Client: The target is a DNA-binding MarR family transcriptional regulator from Actinomycetes: MASERSAPPPAGRSAAATKTVPPAADVSPFAMGLLLRQAHEQVAEAMDEVLRPFGIERRHLMVLMRLDADGPLSQRDLVVLTRHDKASMVRIVDDLERLGLASREAVVGDRRLRAVTLTDEGRRVFADAHRAATPAADSALQPLTAGEIAQLRGLLRRLTSR

The starting minibinder is: SEREARQKAIANTAKSKEGRELLDEFAEKFGVKVDEDGKLTEEEAEKYLSWLKENHPDAYHMVMYKAEYYLDNQ

The two are predicted to dock like this:
Amino acid sequence: MASERSAPPPAGRSAAATKTVPPAADVSPFAMGLLLRQAHEQVAEAMDEVLRPFGIERRHLMVLMRLDADGPLSQRDLVVLTRHDKASMVRIVDDLERLGLASREAVVGDRRLRAVTLTDEGRRVFADAHRAATPAADSALQPLTAGEIAQLRGLLRRLTSR
Amino acid sequence: SEREARQKAIANTAKSKEGRELLDEFAEKFGVKVDEDGKLTEEEAEKYLSWLKENHPDAYHMVMYKAEYYLDNQ
């Protein structure tokens, strides 16, 4: 005689339902910041997963994107445009050089000026990685409907354009 | 062409705050009108590059490097 085993319902809500509503303490002055960080981390994890086969992370992809869009850039320009600190940018560019995706090239006329430039392989890898990462970033928002995503994007654009 | 590549490089560097400030400084000093895209006439671009070379050599060299890159990768 086969015994049938029923699992009790999960406490609160099922895994198929939306996430639990935060407690009342989450209306504190910290609540919005924590939610935004958690949402960022969810998108970031999804993007890093699809970037792993390329041997790069989001921070590398962002630098590749700027180099693809703008052509050669100094590390100072990259720091400003990507909002990484200077030490982090040195490591990112070192990684990209090691991978053969970018190179530091001397600028004629100024011994101290280096331009970070995409290689041919860097252009190819950027195109492929960008194509892979775009749907991954969108899918990380899946609990939201298409309409809700459009609304969220609009609100965030207004918030960050100040 | 070299002229087109230089104009593209000027416009591209003007996307940054620092590059735009240089372009605006030049425009004010020489009475040149510059739109939001950083477009200059051919004559204005030559004047701007000469001014950059004398007053902001790091910016000049970077603009010329980008122009060579654009020309080589057409």
């Amino acid at each position: 005689m086969a015994s049938e085993r029923s699992a009790p319902p999960p406490a609160g809500r099922s895994a198929a339902a939306t996430k639990t509503v935060p407690p009342a303490a989450d209306v504190s002055p910290f609540a919005m910041g924590l939610l935004l960080r958690q949402a960022h981390e969810q998108v970031a994890e999804a993007m890093d997963e699809v970037l792993r086969p390329f041997g790069i992370e989001r921070r590398h992809l962002m630098v590749l994107m700027r180099l693809d869009a703008d052509g050669p850039l100094s590390q100072r320009d990259l720091v400003v445009l990507t909002r990484h600190d200077k030490a982090s940018m040195v490591r990112i560019v070192d990684d990209l050089e090691r991978l053969g995706l970018a190179s530091r090239e001397a600028v004629v006329g100024d011994r101290r000026l280096r331009a970070v430039t995409l290689t041919d392989e860097g252009r190819r890898v950027f195109a492929d990685a960008h194509r892979a990462a775009t749907p991954a970033a969108d899918s990380a928002l899946q609990p939201l409907t298409a309409g809700e995503i459009a609304q969220l994007r609009g609100l965030l654009r207004r918030l960050t354009s100040r | 062409s070299e002229r087109e590549a230089r104009q593209k490089a000027i416009a591209n560097t003007a996307k940054s705050k620092e590059g735009r400030e240089l372009l605006d400084e030049f425009a004010e000093k020489f009475g040149v009108k510059v739109d939001e895209d950083g477009k200059l006439t051919e004559e204005e671009a030559e004047k701007y590059l000469s001014w950059l070379k004398e007053n902001h050599p790091d910016a000049y060299h970077m603009v010329m490097y980008k122009a060579e890159y654009y020309l080589d990768n057409q």

Consultant: All structures and binding effects here are computed predictions, not laboratory measurements.

Client: In the binder's fourth helix, His61 touches target Gly109, while Tyr65 meets Pro72, Val107 and Ala115 and hydrogen-bonds to Glu105. Would a His61Ser, Tyr65Trp candidate beat the starting design?

Consultant: Probably not; it is predicted to fall short. No reliable binding arrangement emerges. Tryptophan may be too bulky there, but the mutations aren't separated.

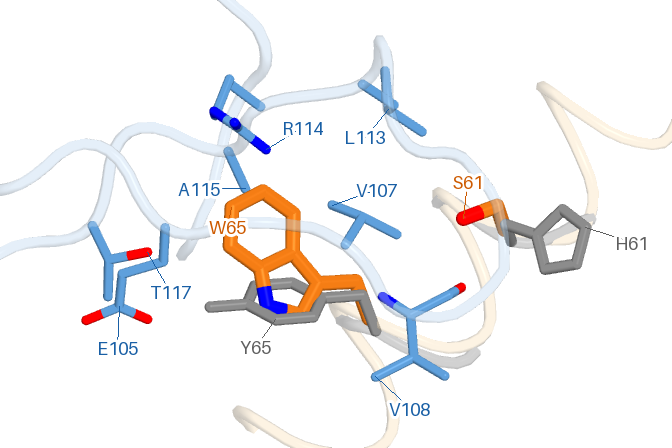
His61Ser and Tyr65Trp overlaid on the earlier pose near Glu105 and Val107, with old side chains gray, new ones orange and target residues blue. Only one of the repeated predictions is pictured each time, with dashes for its possible hydrogen bonds; the text follows the consensus of the predictions, so the two can differ.

Client: Binder Lys15, in the first helix, forms a salt bridge with target Asp70. Binder Tyr69 lies against Gly71, Pro72 and Thr117 and hydrogen-bonds to Arg123. Verdict on Lys15Glu with Tyr69Trp?

Consultant: Detrimental, by prediction, with the binder's placement uncertain. Glutamate would face a like charge, and tryptophan lacks tyrosine's hydroxyl; either could hurt.

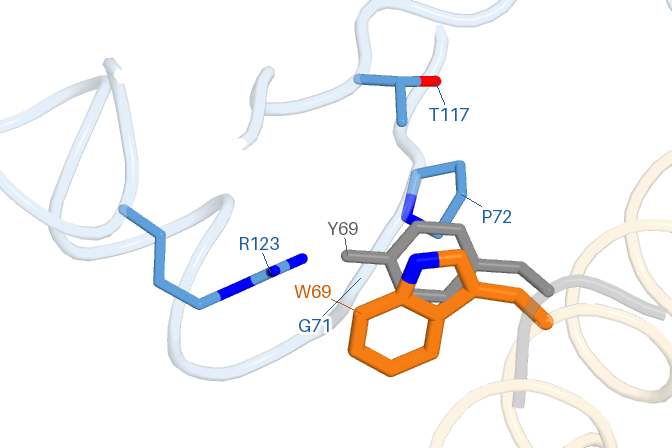
Tyr69Trp beside target Pro72, Thr117 and Arg123.

Client: Binder Met62, in the fourth helix, nestles among target Leu73, Ser74, Leu113 and Ala115. What is the expected outcome of Met62Asn with Tyr69Trp?

Consultant: Likely much impaired, without a dependable pose. Short, polar asparagine seems ill suited to that largely nonpolar patch, though Tyr69Trp may share the blame.

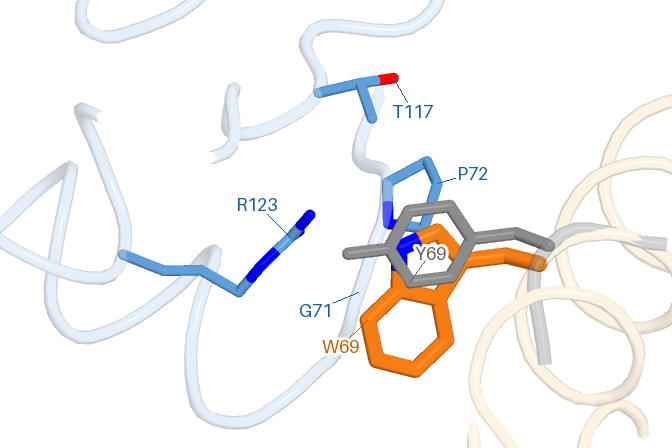
Tyr69Trp overlaid on the earlier pose near target Gly71 and Arg123.

Client: Would His61Asn alone, replacing the side chain against target Gly109, improve binding?

Consultant: Probably not; they'd be about even. Asparagine only grazes the target loop around Gly109, and binder Met62 loses contact with Ser74. The histidine apparently contributes little, and the starting design stays.

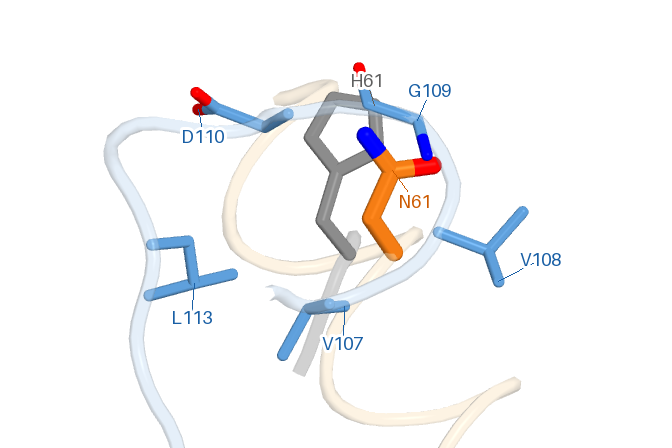
His61Asn beside the target loop from Val107 to Asp110, and Leu113.

Client: Binder Asp58, in the fourth helix, sits near the like-charged target Asp110, and Tyr65 bonds to Glu105. Verdict on Asp58Phe with Tyr65Ile?

Consultant: Predicted to be detrimental, with no trustworthy pose. Losing tyrosine's ring and hydroxyl may outweigh any relief of repulsion, or phenylalanine may fit poorly.

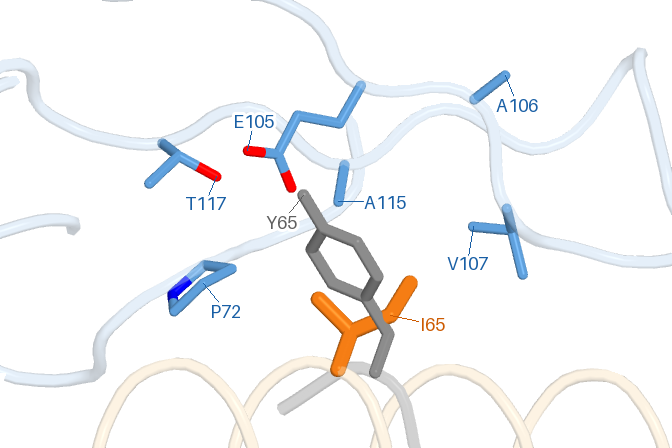
Tyr65Ile near target Pro72, Glu105 and Val107.

Client: What do you expect from Met62Val alone, in the patch lined by target Leu73 and Leu113?

Consultant: Likely much weaker binding, and no settled placement. Nonpolar character seems insufficient: valine, like asparagine, probably lacks the reach to fill this space.

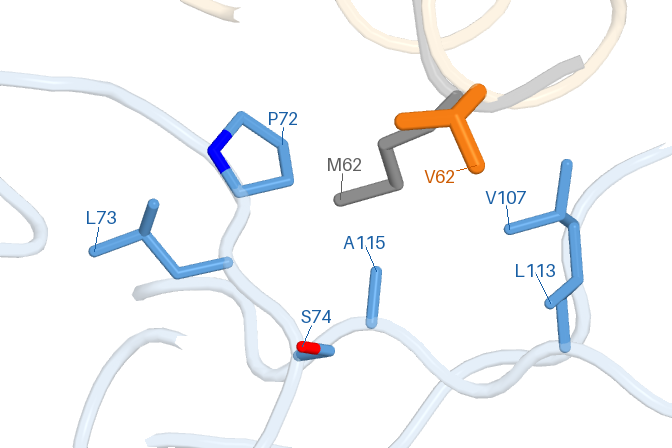
Met62Val among target Leu73, Leu113 and Ala115.

Client: Binder Lys66 hydrogen-bonds to the backbone of target Asp70 and Pro72. Would Lys66Arg, with Asp58Phe beside Asp110, come out ahead?

Consultant: Probably not; it is predicted to fall far short, its pose unresolved. Arginine keeps the charge, but its broad tip may not suit those backbone oxygens. Asp58Phe could also be responsible.

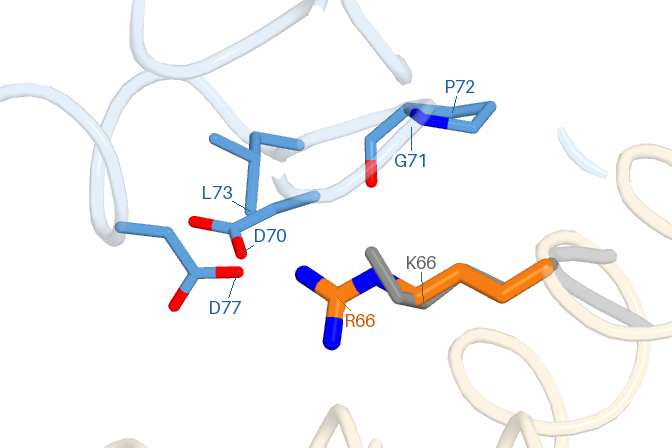
Lys66Arg overlaid on the earlier pose near target Asp70 and Pro72.

Client: Binder Asn73, near the fourth helix's end, just brushes target Arg123, and His61 rests on Gly109. Verdict on His61Ser with Asn73Arg?

Consultant: Neutral in the predictions, so neither is kept. Serine skims the loop, while arginine brings a like charge near Arg123. Both positions seem tolerant, which points to Tyr65Trp as the first candidate's problem.

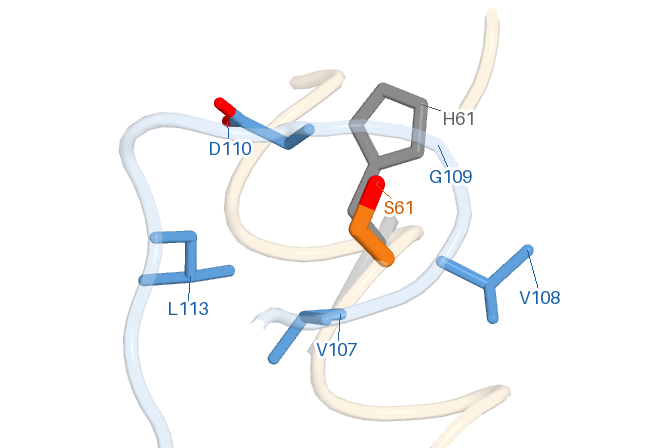
His61Ser beside target Val107, Gly109 and Asp110.

Client: Binder Tyr70, like Lys66, hydrogen-bonds to target Asp70's backbone. What is the expected outcome of Lys66Glu with Tyr70Leu?

Consultant: Likely greatly impaired, with no convincing pose. Neither new side chain can donate those hydrogen bonds, and glutamate adds negative charge near Asp70. Their separate costs are unknown.

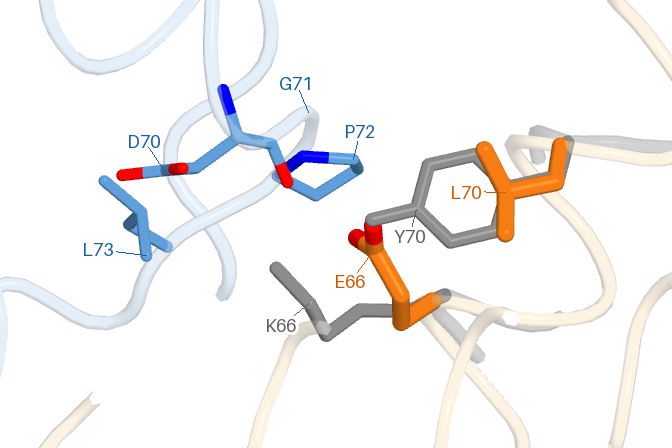
Lys66Glu and Tyr70Leu overlaid on the earlier pose near target Asp70 and Pro72.

Client: Binder Asn12, in the first helix, touches and hydrogen-bonds to target Asp70; Met62 occupies the Leu73 patch. Would Asn12Thr with Met62Phe beat the starting design?

Consultant: Most likely, yes, and both carry forward. Threonine still touches Asp70, without the hydrogen bond. Phenylalanine keeps Leu73, Ser74 and Ala115, trading Leu113 for Pro72 and Val107. Binder Tyr65 shifts its hydrogen bond from Glu105 to Thr117, and Tyr70 gains contact with Gly71. The ring plausibly fills the patch better, though neither mutation is isolated.

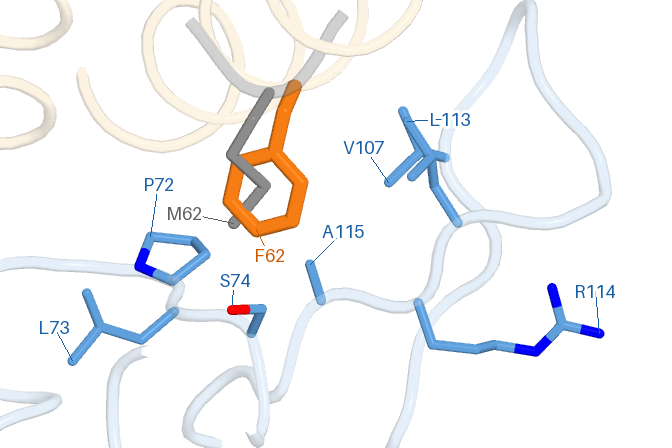
Met62Phe among target Pro72, Leu73, Val107 and Ala115.

Client: Binder Asp58 still neighbors target Asp110, and Tyr69 bonds to Arg123. Verdict on Asp58Asn with Tyr69Phe?

Consultant: Predicted to be strongly detrimental against the best design so far, with the pose in doubt. Phenylalanine lacks only the hydroxyl, suggesting the Arg123 bond matters, but Asp58Asn may contribute.

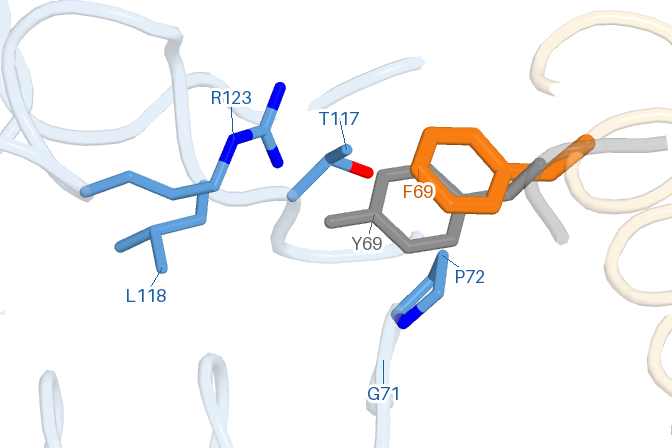
Tyr69Phe near target Pro72, Thr117 and Arg123.

Client: Binder Tyr65 now bonds to target Thr117, and Asn73 to Arg123. What do you expect from Tyr65Trp with Asn73Gln?

Consultant: Likely far poorer binding than the best design so far, without a credible pose. Tryptophan may crowd the space by Pro72 and Val107, and the longer glutamine may miss Arg123.

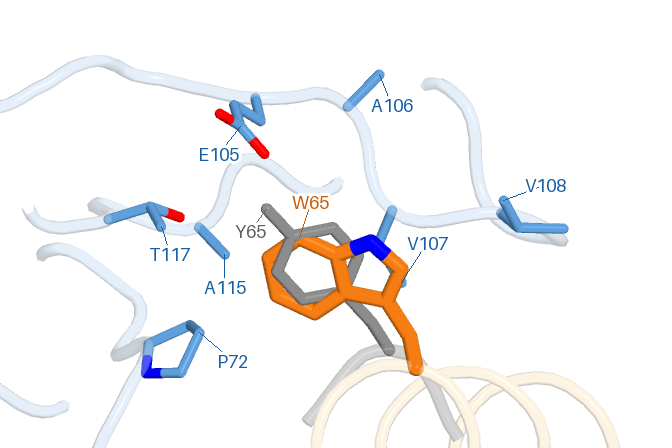
Tyr65Trp near target Pro72, Val107 and Thr117.

Client: Binder Lys15 touches and ion-pairs with target Asp70, while Tyr70 bonds to its backbone and meets Gly71. Would Lys15His with Tyr70Trp beat the best design so far?

Consultant: Most likely, yes; both are kept. Histidine stays against Asp70, with a hydrogen bond replacing the salt bridge. Tryptophan gives up the backbone bond but covers Ala69, Asp70 and Gly71, and binder Tyr65 regains Glu105. Broader coverage of this helix end may explain the gain, which belongs to the pair.

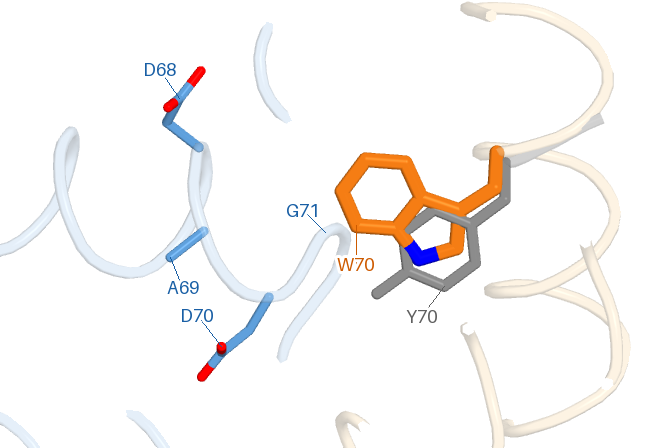
Tyr70Trp against target Ala69, Asp70 and Gly71.

Client: Binder Tyr69 still spans target Gly71, Pro72, Thr117 and Arg123. Verdict on Tyr69Ile alone?

Consultant: Severely detrimental, by prediction, leaving no reliable pose. Given the tryptophan and phenylalanine candidates too, this site probably needs both tyrosine's shape and its hydroxyl.

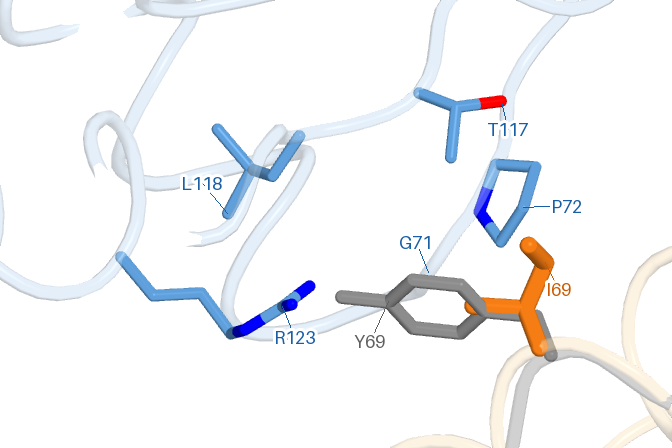
Tyr69Ile overlaid on the earlier pose near target Pro72 and Arg123.

Client: Binder Asp58 now touches target Leu113 while staying near Asp110, and Tyr65 bonds to Glu105. What is the expected outcome of Asp58Ala with Tyr65Trp?

Consultant: Likely much worse than the best design so far, with uncertain placement. Tyr65Trp has now lost with each partner mutation, making it the likelier cause.

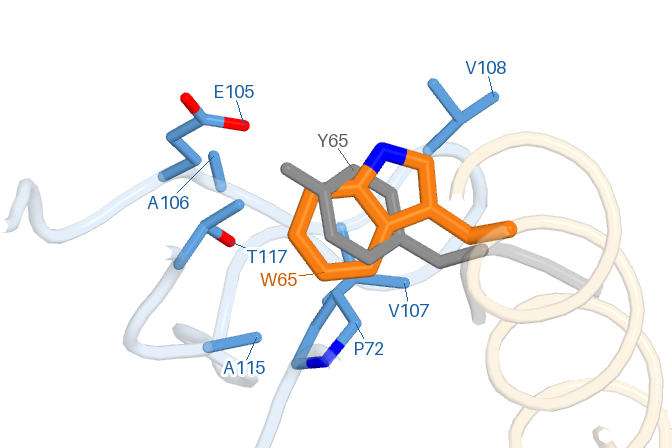
Tyr65Trp near target Glu105, Val107 and Ala115.

Client: Would Asp58Ser alone, at that spot by target Asp110 and Leu113, beat the best design so far?

Consultant: Most likely, yes, and it is kept. Serine hydrogen-bonds to Asp110, and binder Phe62 gains contact with Leu113. Turning repulsion into a hydrogen bond probably helps. Phenylalanine, asparagine and alanine also removed the charge, but their partner mutations may have masked any benefit.

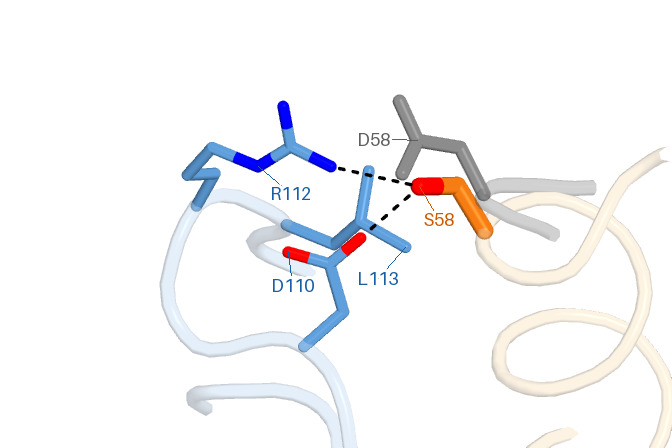
Asp58Ser beside target Asp110 and Leu113.

Client: Which design is best overall?

Consultant: The one carrying Asn12Thr, Lys15His, Asp58Ser, Met62Phe and Tyr70Trp, predicted to bind far better than the start, with a confidently modelled interface: SEREARQKAIATTAHSKEGRELLDEFAEKFGVKVDEDGKLTEEEAEKYLSWLKENHPSAYHFVMYKAEYWLDNQ

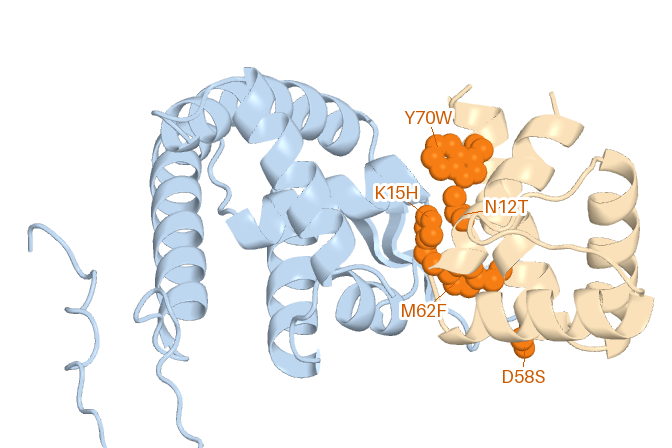
The final complex, with the target pale blue, the binder pale orange and mutated side chains as orange spheres.

Client: What does this target want from a binder?

Consultant: The predictions favor a fourth helix laid across the target's Gly71–Ser74 loop and nearby strands. Binder position 62 wants a large nonpolar side chain such as phenylalanine. Tyrosines at 65 and 69 combine ring contacts on Pro72 with hydrogen bonds to Glu105 and Arg123, respectively. Lysine at 66 bonds to the target backbone, and serine at 58 suits Asp110.

Around target Asp70, they favor Thr12, His15 and Trp70, though these arrived in pairs, and Thr12 ends up bonding to its backbone. Position 61 is forgiving.

They disfavor short side chains at 62, replacing Tyr65, Lys66 or Tyr69, and negative charge facing Asp70 or Asp110. The evidence is firmest at 58, 62 and 69, where single mutations show the effect.